# Nanobody variants against a GYD domain

A leucine on a β-strand sat in the middle of this site, with charged side chains nearby and the protein's N-terminus off to one side. The target belonged to the GYD domain superfamily, and the binder was a nanobody.

Target sequence: MALYVMLTALTSEGRRTLKERPERIKEVNQEVEKMGVKILQQYAVLGPYDFVNILDAPNNEVISKVAVELGSRGTIQTTTLPALPIDDFIQAVKK

Starting nanobody: QVQLQESGGGLVQPGGSLRLSCAASGSISDLNYMGWYRQTPGNQRELVATISSGGVTNYADSLKGRFTISRENAENTVYLQMNSLKPEDTAIYYCKYEEYRYGKPSKVYWGQGTQVTVSS

Predicted complex (target, then binder):
Amino acid sequence: MALYVMLTALTSEGRRTLKERPERIKEVNQEVEKMGVKILQQYAVLGPYDFVNILDAPNNEVISKVAVELGSRGTIQTTTLPALPIDDFIQAVKK
Amino acid sequence: QVQLQESGGGLVQPGGSLRLSCAASGSISDLNYMGWYRQTPGNQRELVATISSGGVTNYADSLKGRFTISRENAENTVYLQMNSLKPEDTAIYYCKYEEYRYGKPSKVYWGQGTQVTVSS
């Protein structure tokens, strides 16, 4: 399993959808989890991105399929970063 | 090692409510998921609800609106509030704990199960 940080920016269409039906966020979460990705943490944020998700996925192939699926809807653009928990990072660079 | 202690099952009339609890103890990871699965004789365990250590919930589609999962991280305890219970909800309910492991398959622990019986 691997961790990812997925940064999401809403398009104008996405902001309209969110204003009209904010519960759609939870529906999308379930669709993502049906694709084999677990969502550990999720935050609405302020700035150049609108959401930050911490994701648990098997590999790059699965997360890439999710990113393409989400992006193809025209409501969001994603930026996905492979990630390490800080303790695993510390162990990797010790010595 | 993680140990799971389930409680709150029992016999209830249709339309009634139950609250299940599952306390996890031992070496608890910061990156984990806890939840409930249920099983009837001759069938596979099916998802009821999960909640991540970050509070992200997931529910089986057939159970939306009747069951609510919640979590108290300070005590590593999850709760399942079951309302409007029906005879088809009769099953053994198992607590599941699953933790993320860097570069390894997830580690999964199961409780012993608690019986929920809904009968008129």
């Amino acid at each position: 399993m691997a961790l990812y940080v997925m940064l999401t920016a809403l398009t104008s269409e996405g902001r309209r959808t969110l204003k009209e039906r904010p519960e759609r966020i939870k529906e999308v979460n379930q669709e993502v989890e049906k694709m084999g990705v677990k969502i550990l943490q999720q935050y609405a944020v302020l700035g150049p991105y609108d959401f930050v998700n911490i994701l648990d996925a098997p590999n790059n192939e699965v997360i890439s399929k999710v990113a393409v699926e989400l992006g193809s809807r025209g409501t969001i653009q994603t930026t996905t970063l492979p990630a390490l928990p800080i303790d695993d990072f510390i162990q990797a660079v010790k010595k | 090692q993680v140990q799971l202690q389930e409680s709150g099952g029992g016999l209830v009339q249709p339309g009634g409510s139950l609250r299940l609890s599952c306390a996890a103890s031992g070496s608890i990871s910061d990156l984990n998921y806890m939840g409930w699965y249920r099983q009837t004789p001759g069938n596979q365990r099916e998802l009821v609800a999960t909640i991540s250590s970050g509070g992200v919930t997931n529910y089986a589609d057939s159970l939306k609106g009747r069951f609510t999962i919640s979590r108290e991280n300070a005590e590593n305890t999850v709760y399942l509030q079951m309302n409007s219970l029906k005879p088809e909800d009769t099953a053994i309910y198992y607590c599941k704990y699953e933790e993320y492991r860097y570069g390894k398959p997830s580690k999964v622990y199961w409780g012993q199960g608690t019986q929920v019986t809904v009968s008129s």

All structures and effects here came from computer prediction, and none was confirmed by experiment. Numbering runs sequentially along each chain rather than following an antibody scheme.

In the starting model, the nanobody's Tyr33, Ser52 and Gly54 surrounded that leucine, the target's Leu40. CDR2 also reached the neighboring helix at Glu33, while CDR3 covered the target's N-terminus and the stretch from Leu84 to Asp88. Each variant was made from the best design so far, the incumbent, and compared with it.

## V56T

Val56 in CDR2 rested against the target's Ile39 and Gln41. Replacing it with threonine was predicted to impair binding severely, and the variant had no reliable pose. The two side chains have nearly the same shape, so a hydroxyl in place of a methyl probably suited this nonpolar contact poorly.

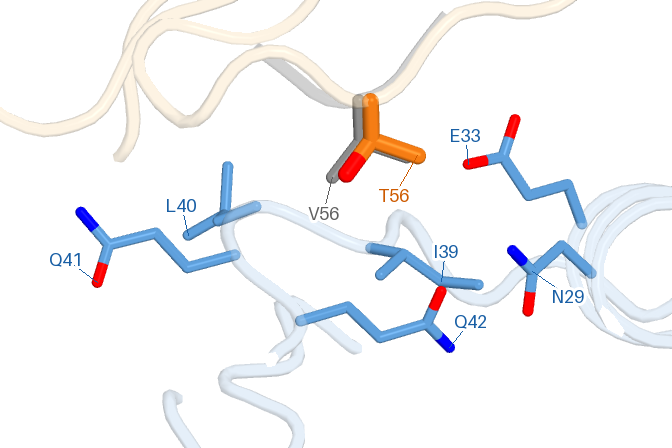
V56T near target Ile39 and Gln41, with the old side chain gray, the new one orange and target residues blue. The close-ups each come from a single predicted structure, whose polar contacts are dashed; some don't hold up in repeat predictions, and the text doesn't count them.

## G54F and G103E

Gly54 in CDR2 made a backbone hydrogen bond with target Leu40, and Gly103 in CDR3 grazed target Met1. Together the mutations were predicted to improve binding, and both were carried forward.

Phe54 traded the hydrogen bond for packing on Leu40 and Gln41, while Glu103 bonded to Met1, backbone to backbone. The nanobody's Leu31 also gained contact with Leu40, and its Tyr33 packed against target Asp56. Covering more of the strand plausibly helped, but neither mutation was tested alone.

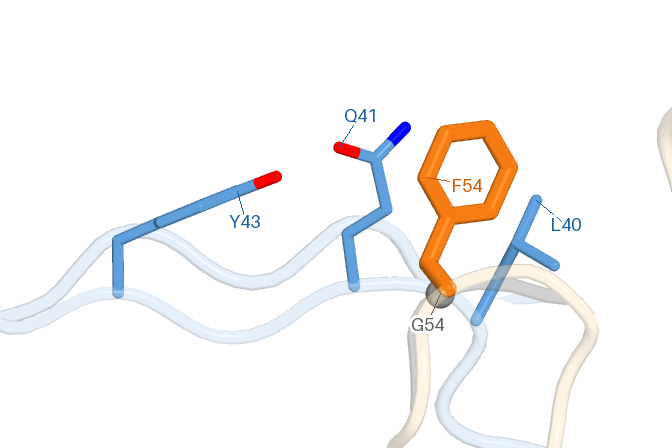
G54F beside target Leu40, Gln41 and Tyr43.

## L31F and Y100M

Leu31 in CDR1 touched target Leu40, and Tyr100 in CDR3 lay across target Met1, Ala2, Leu3 and Pro85. Predicted binding was sharply impaired, with no dependable placement of the nanobody. A flexible methionine may have been a poor substitute for a flat ring, although this variant could not separate the two mutations.

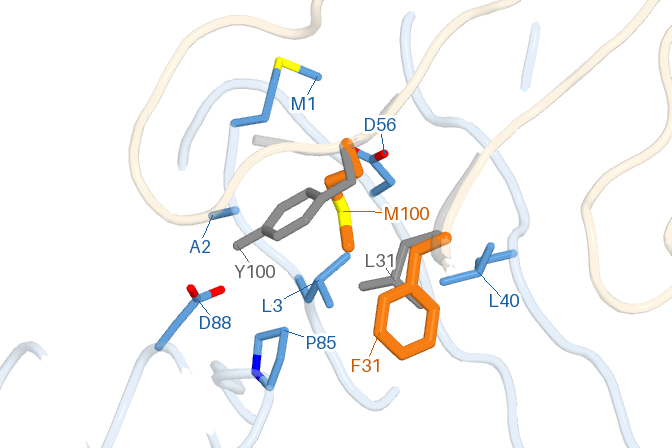
Y100M and L31F, overlaid on the earlier pose, near target Met1, Leu3, Leu40 and Pro85.

## Y59F and P105F

The backbone of Tyr59 in CDR2 hydrogen-bonded to target Gln30, while Pro105 in CDR3 only brushed target Met1. This pair was predicted to impair binding greatly and left the pose uncertain. The contacts offered little explanation, though losing proline may have loosened CDR3.

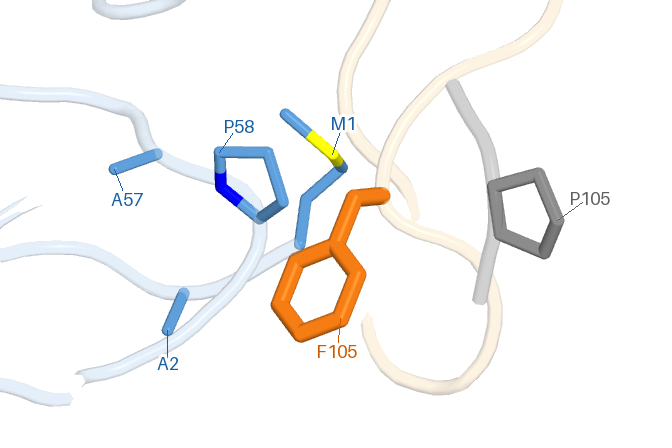
P105F, overlaid on the earlier pose, near target Met1 and Ala2.

## Y100E

This mutation put glutamate where Tyr100 covered the target's first residues and Pro85. A large impairment of binding was predicted, and no credible complex emerged. The likely cost was swapping a ring for a negative charge on a mostly nonpolar patch close to target Asp56.

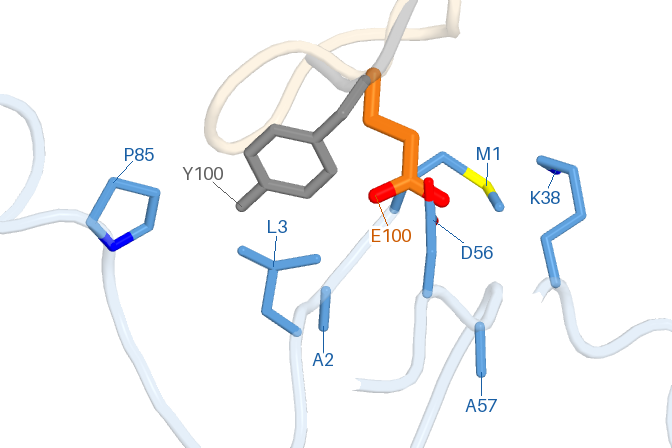
Y100E, overlaid on the earlier pose, near target Met1, Leu3, Asp56 and Pro85.

## F54Y and V56G

Phe54 and Val56 together covered the target strand from Ile39 to Gln41. Changing both was predicted to impair binding heavily, and the nanobody found no settled position. Glycine removed the valine's packing and tyrosine added a polar group, so either could have been responsible.

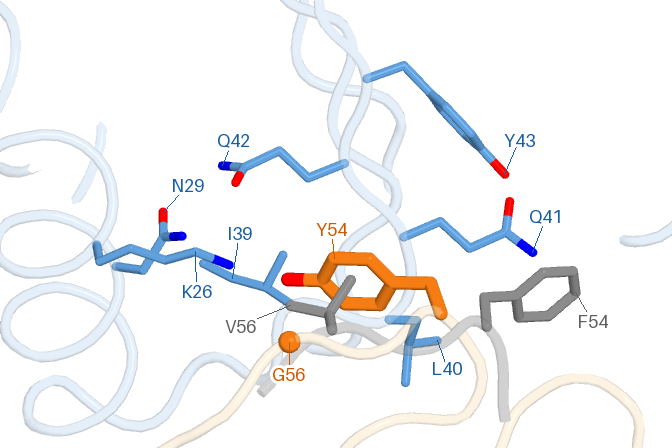
F54Y and V56G along target Ile39, Leu40 and Gln41.

## L31F and T57D

Leu31 still leaned on target Leu40, and Thr57 in CDR2 lay just within reach of target Lys26. The prediction was for improved binding, and this variant became the incumbent.

Phe31 spanned target Leu3, Leu40 and Pro85, Asp57 formed a salt bridge with Lys26, and Tyr100 added contact with target Asp56. Broader hydrophobic cover and the new charge pair could both have contributed. The acceptance of Phe31 here also suggested that Y100M had caused the earlier loss.

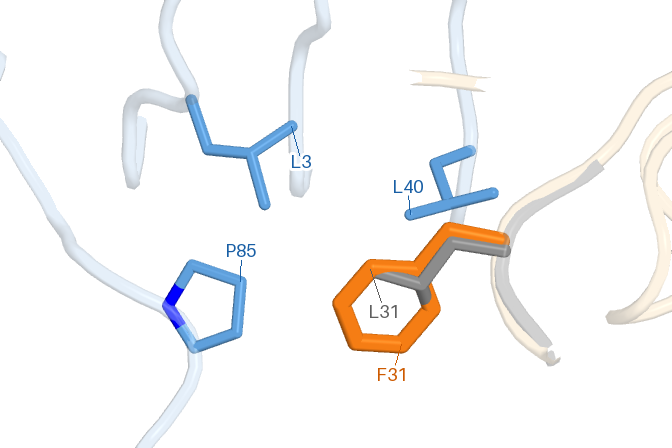
L31F among target Leu3, Leu40 and Pro85.

## Y33H and E103H

Tyr33 in CDR1 packed against target Lys38, Leu40 and Asp56 and hydrogen-bonded to that aspartate. Glu103 held target Met1 through its backbone. The two histidines were predicted to impair binding badly, leaving no trustworthy pose. A shorter ring at 33 might have missed Asp56, but its effect was not isolated.

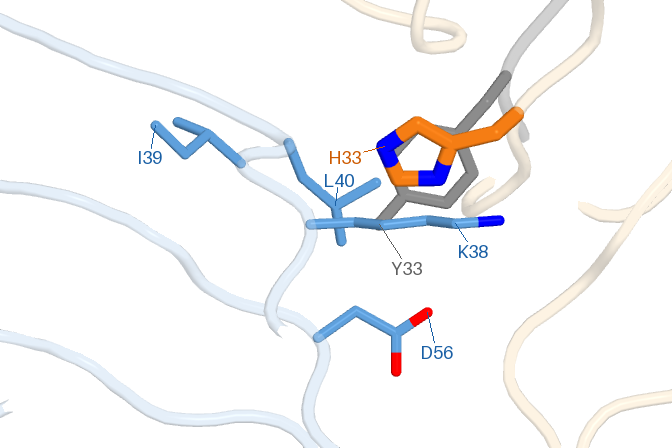
Y33H near target Lys38, Leu40 and Asp56.

## S52P and Y100D

Ser52 in CDR2 touched target Leu40 and hydrogen-bonded to its backbone, while Tyr100 covered the N-terminal patch. Binding was predicted to be far weaker, and the complex could not be modelled convincingly. Proline lacks serine's hydroxyl, and aspartate brought the same charge as Y100E, making both plausible causes.

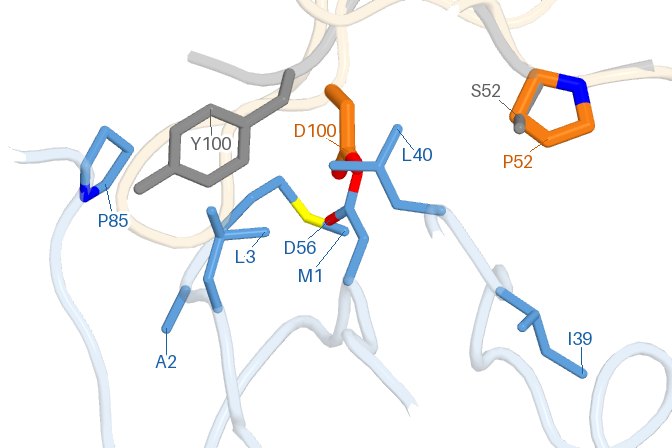
Y100D and S52P, overlaid on the earlier pose, near target Met1, Leu3, Leu40 and Asp56.

## E98Q

Glu98 in CDR3 lay against target Lys38 and formed a salt bridge with it. Glutamine was predicted to impair binding drastically and gave no reliable pose. Because the mutation kept the size and removed the charge, the salt bridge was probably important.

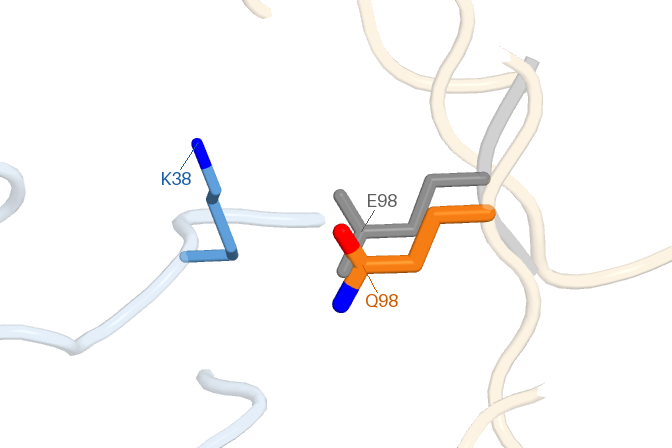
E98Q opposite target Lys38.

## K104L

Lys104 in CDR3 shared a backbone hydrogen bond with target Met1. With leucine there, predicted binding was strongly impaired.

Leu104 scarcely reached Met1. The nanobody also lost Phe31's contact with target Leu3, Tyr59's bond to target Gln30 and Glu98's packing on target Lys38. Leucine can make the same backbone bond as lysine, so these scattered losses suggested an indirect shift in the loop or the whole pose.

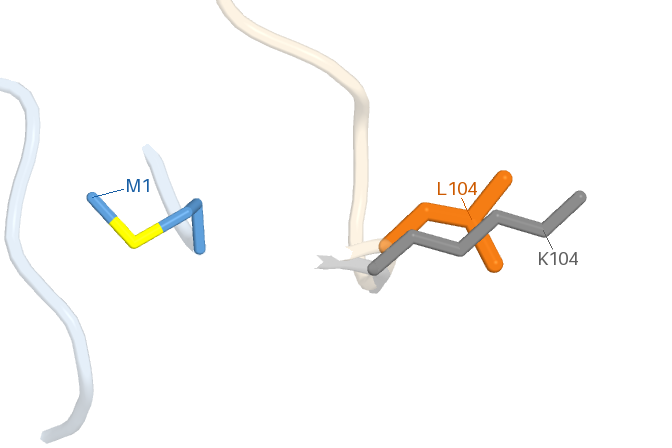
K104L beside target Met1.

## T50K

Thr50 in CDR2 made only marginal contact with target Glu33. Lysine was predicted to impair binding severely, with no well-defined complex. A salt bridge might have seemed available, but the long side chain may have had no room at the base of the loop.

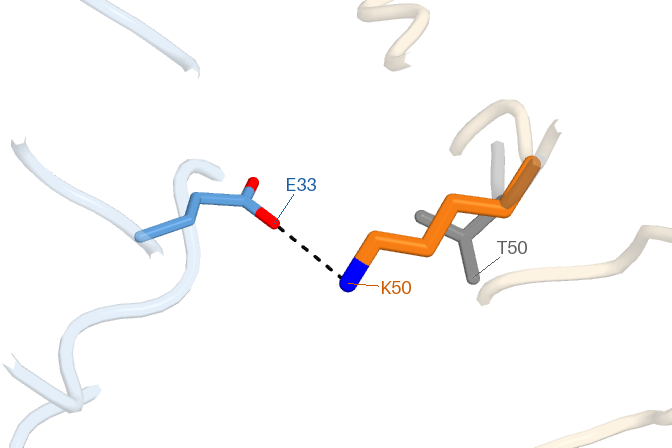
T50K near target Glu33.

## Y100F

Tyr100 contacted target Met1, Ala2, Leu3, Asp56 and Pro85. Removing its hydroxyl was predicted to improve binding, so Phe100 joined the incumbent.

The ring kept those partners except Pro85, which Phe31 also released and the nanobody's Tyr102 picked up. Arg101 in CDR3 gained a backbone hydrogen bond with target Met1. Taken with the methionine, glutamate and aspartate variants, this suggested that the patch favored an aromatic ring, and that CDR3 settled better without the hydroxyl.

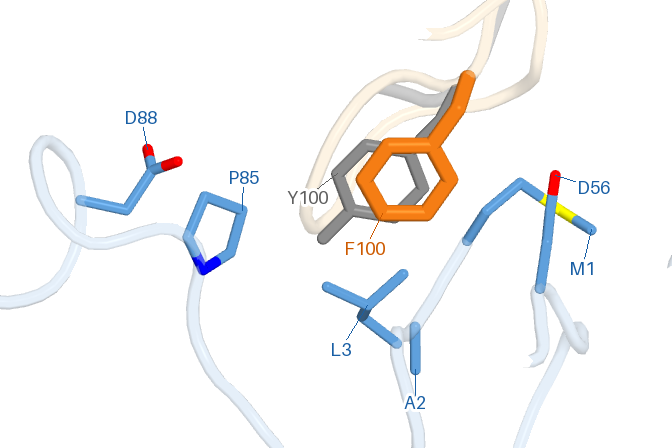
Y100F among target Met1, Ala2, Leu3, Asp56 and Pro85.

## V56Q

Glutamine replaced the valine that sat on target Ile39 and Gln41. The predicted result was a major impairment of binding, without a credible pose. As with threonine, a polar group seemed ill suited to this spot.

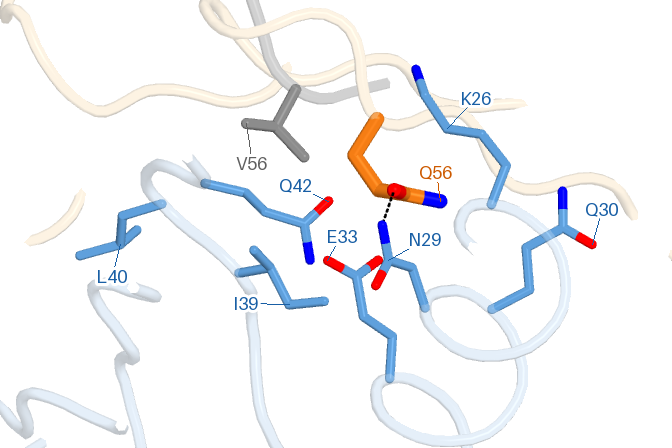
V56Q near target Glu33, Ile39 and Leu40.

## V56A and N58Y

Val56 lay on the target strand, while nearby Asn58 in CDR2 touched and hydrogen-bonded to target Glu33. Binding was predicted to suffer greatly, and the nanobody's placement became uncertain. Alanine offered less packing surface and tyrosine may have crowded the helix, but their effects could not be separated.

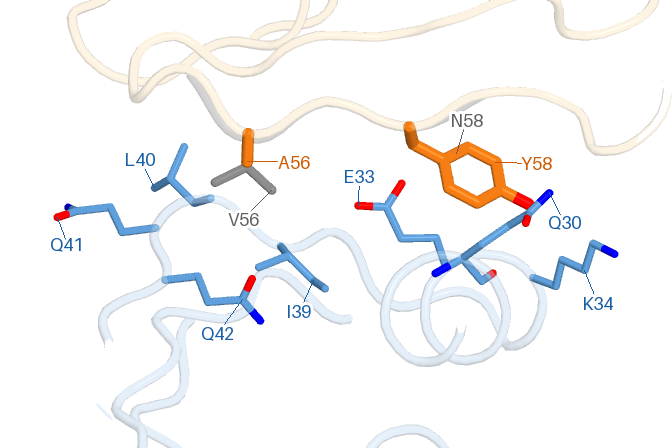
V56A and N58Y, overlaid on the earlier pose, near target Glu33, Ile39 and Gln41.

## F54Q and K104P

Phe54 covered target Leu40 and Gln41, and Lys104 bonded to the backbone of target Met1. These mutations were predicted to impair binding by a wide margin, and no convincing pose remained. Glutamine gave up the aromatic surface and proline has no backbone NH to donate, so both ends of the interface may have suffered.

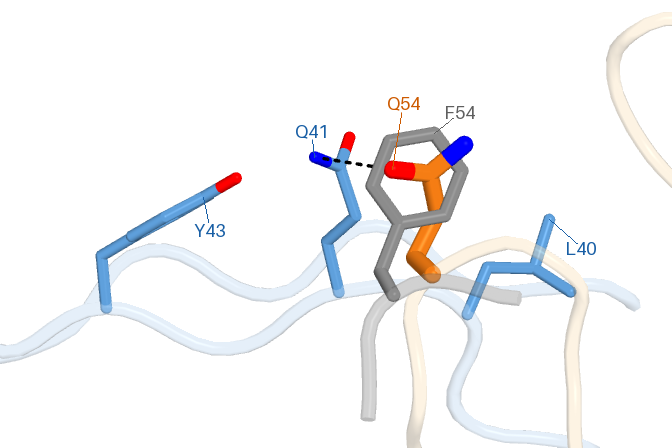
F54Q beside target Leu40, Gln41 and Tyr43.

## V56H

Histidine took the place of Val56 against target Ile39 and Gln41. It was predicted to impair binding, though less than the other mutations here. His56 kept contact with Ile39 but lost Gln41. Its ring probably supplied some of the packing while fitting less well than a compact, nonpolar valine.

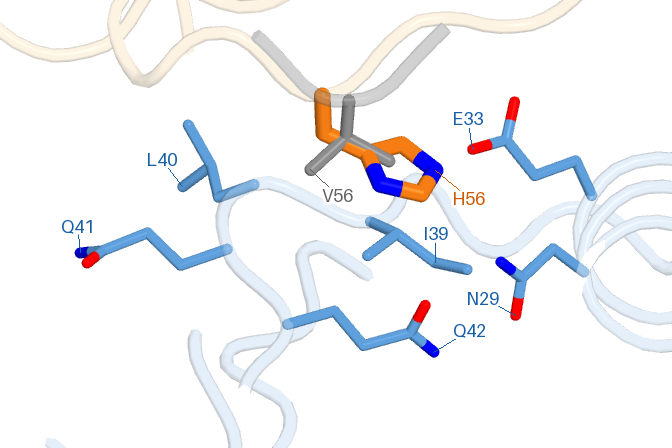
V56H near target Ile39 and Gln41.

## The best design and what the target favored

The best design carried L31F, G54F, T57D, Y100F and G103E. Its predicted binding was much better than that of the starting nanobody, although the interface was modelled with only moderate confidence.

Final nanobody: QVQLQESGGGLVQPGGSLRLSCAASGSISDFNYMGWYRQTPGNQRELVATISSFGVDNYADSLKGRFTISRENAENTVYLQMNSLKPEDTAIYYCKYEEFRYEKPSKVYWGQGTQVTVSS

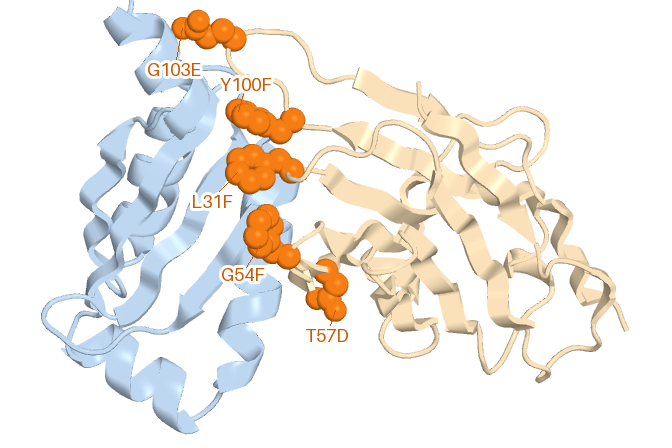
The final complex, with the target pale blue, the nanobody pale orange and the mutated side chains as orange spheres.

The predictions favored hydrophobic cover around target Leu40, supplied by the nanobody's Phe31, Tyr33 and Phe54, with Ser52 bonding to the strand's backbone. Beside them, target Ile39 and Gln41 were best served by valine at 56. On the target's N-terminal patch, phenylalanine at 100 was preferred, while the backbone of nanobody residues 101, 103 and 104 held Met1.

Around this core, the favored design met the target's Lys38, Lys26 and Lys34 with Glu98, Asp57 and Asp61, respectively, and bonded to target Glu33 through Asn58. Of these, only the charge at 98 was tested alone. The predictions argued against neutralizing it, and against polar residues at 56, acids at 100, lysine at 50 and leucine at 104, even though that last position bound through its backbone.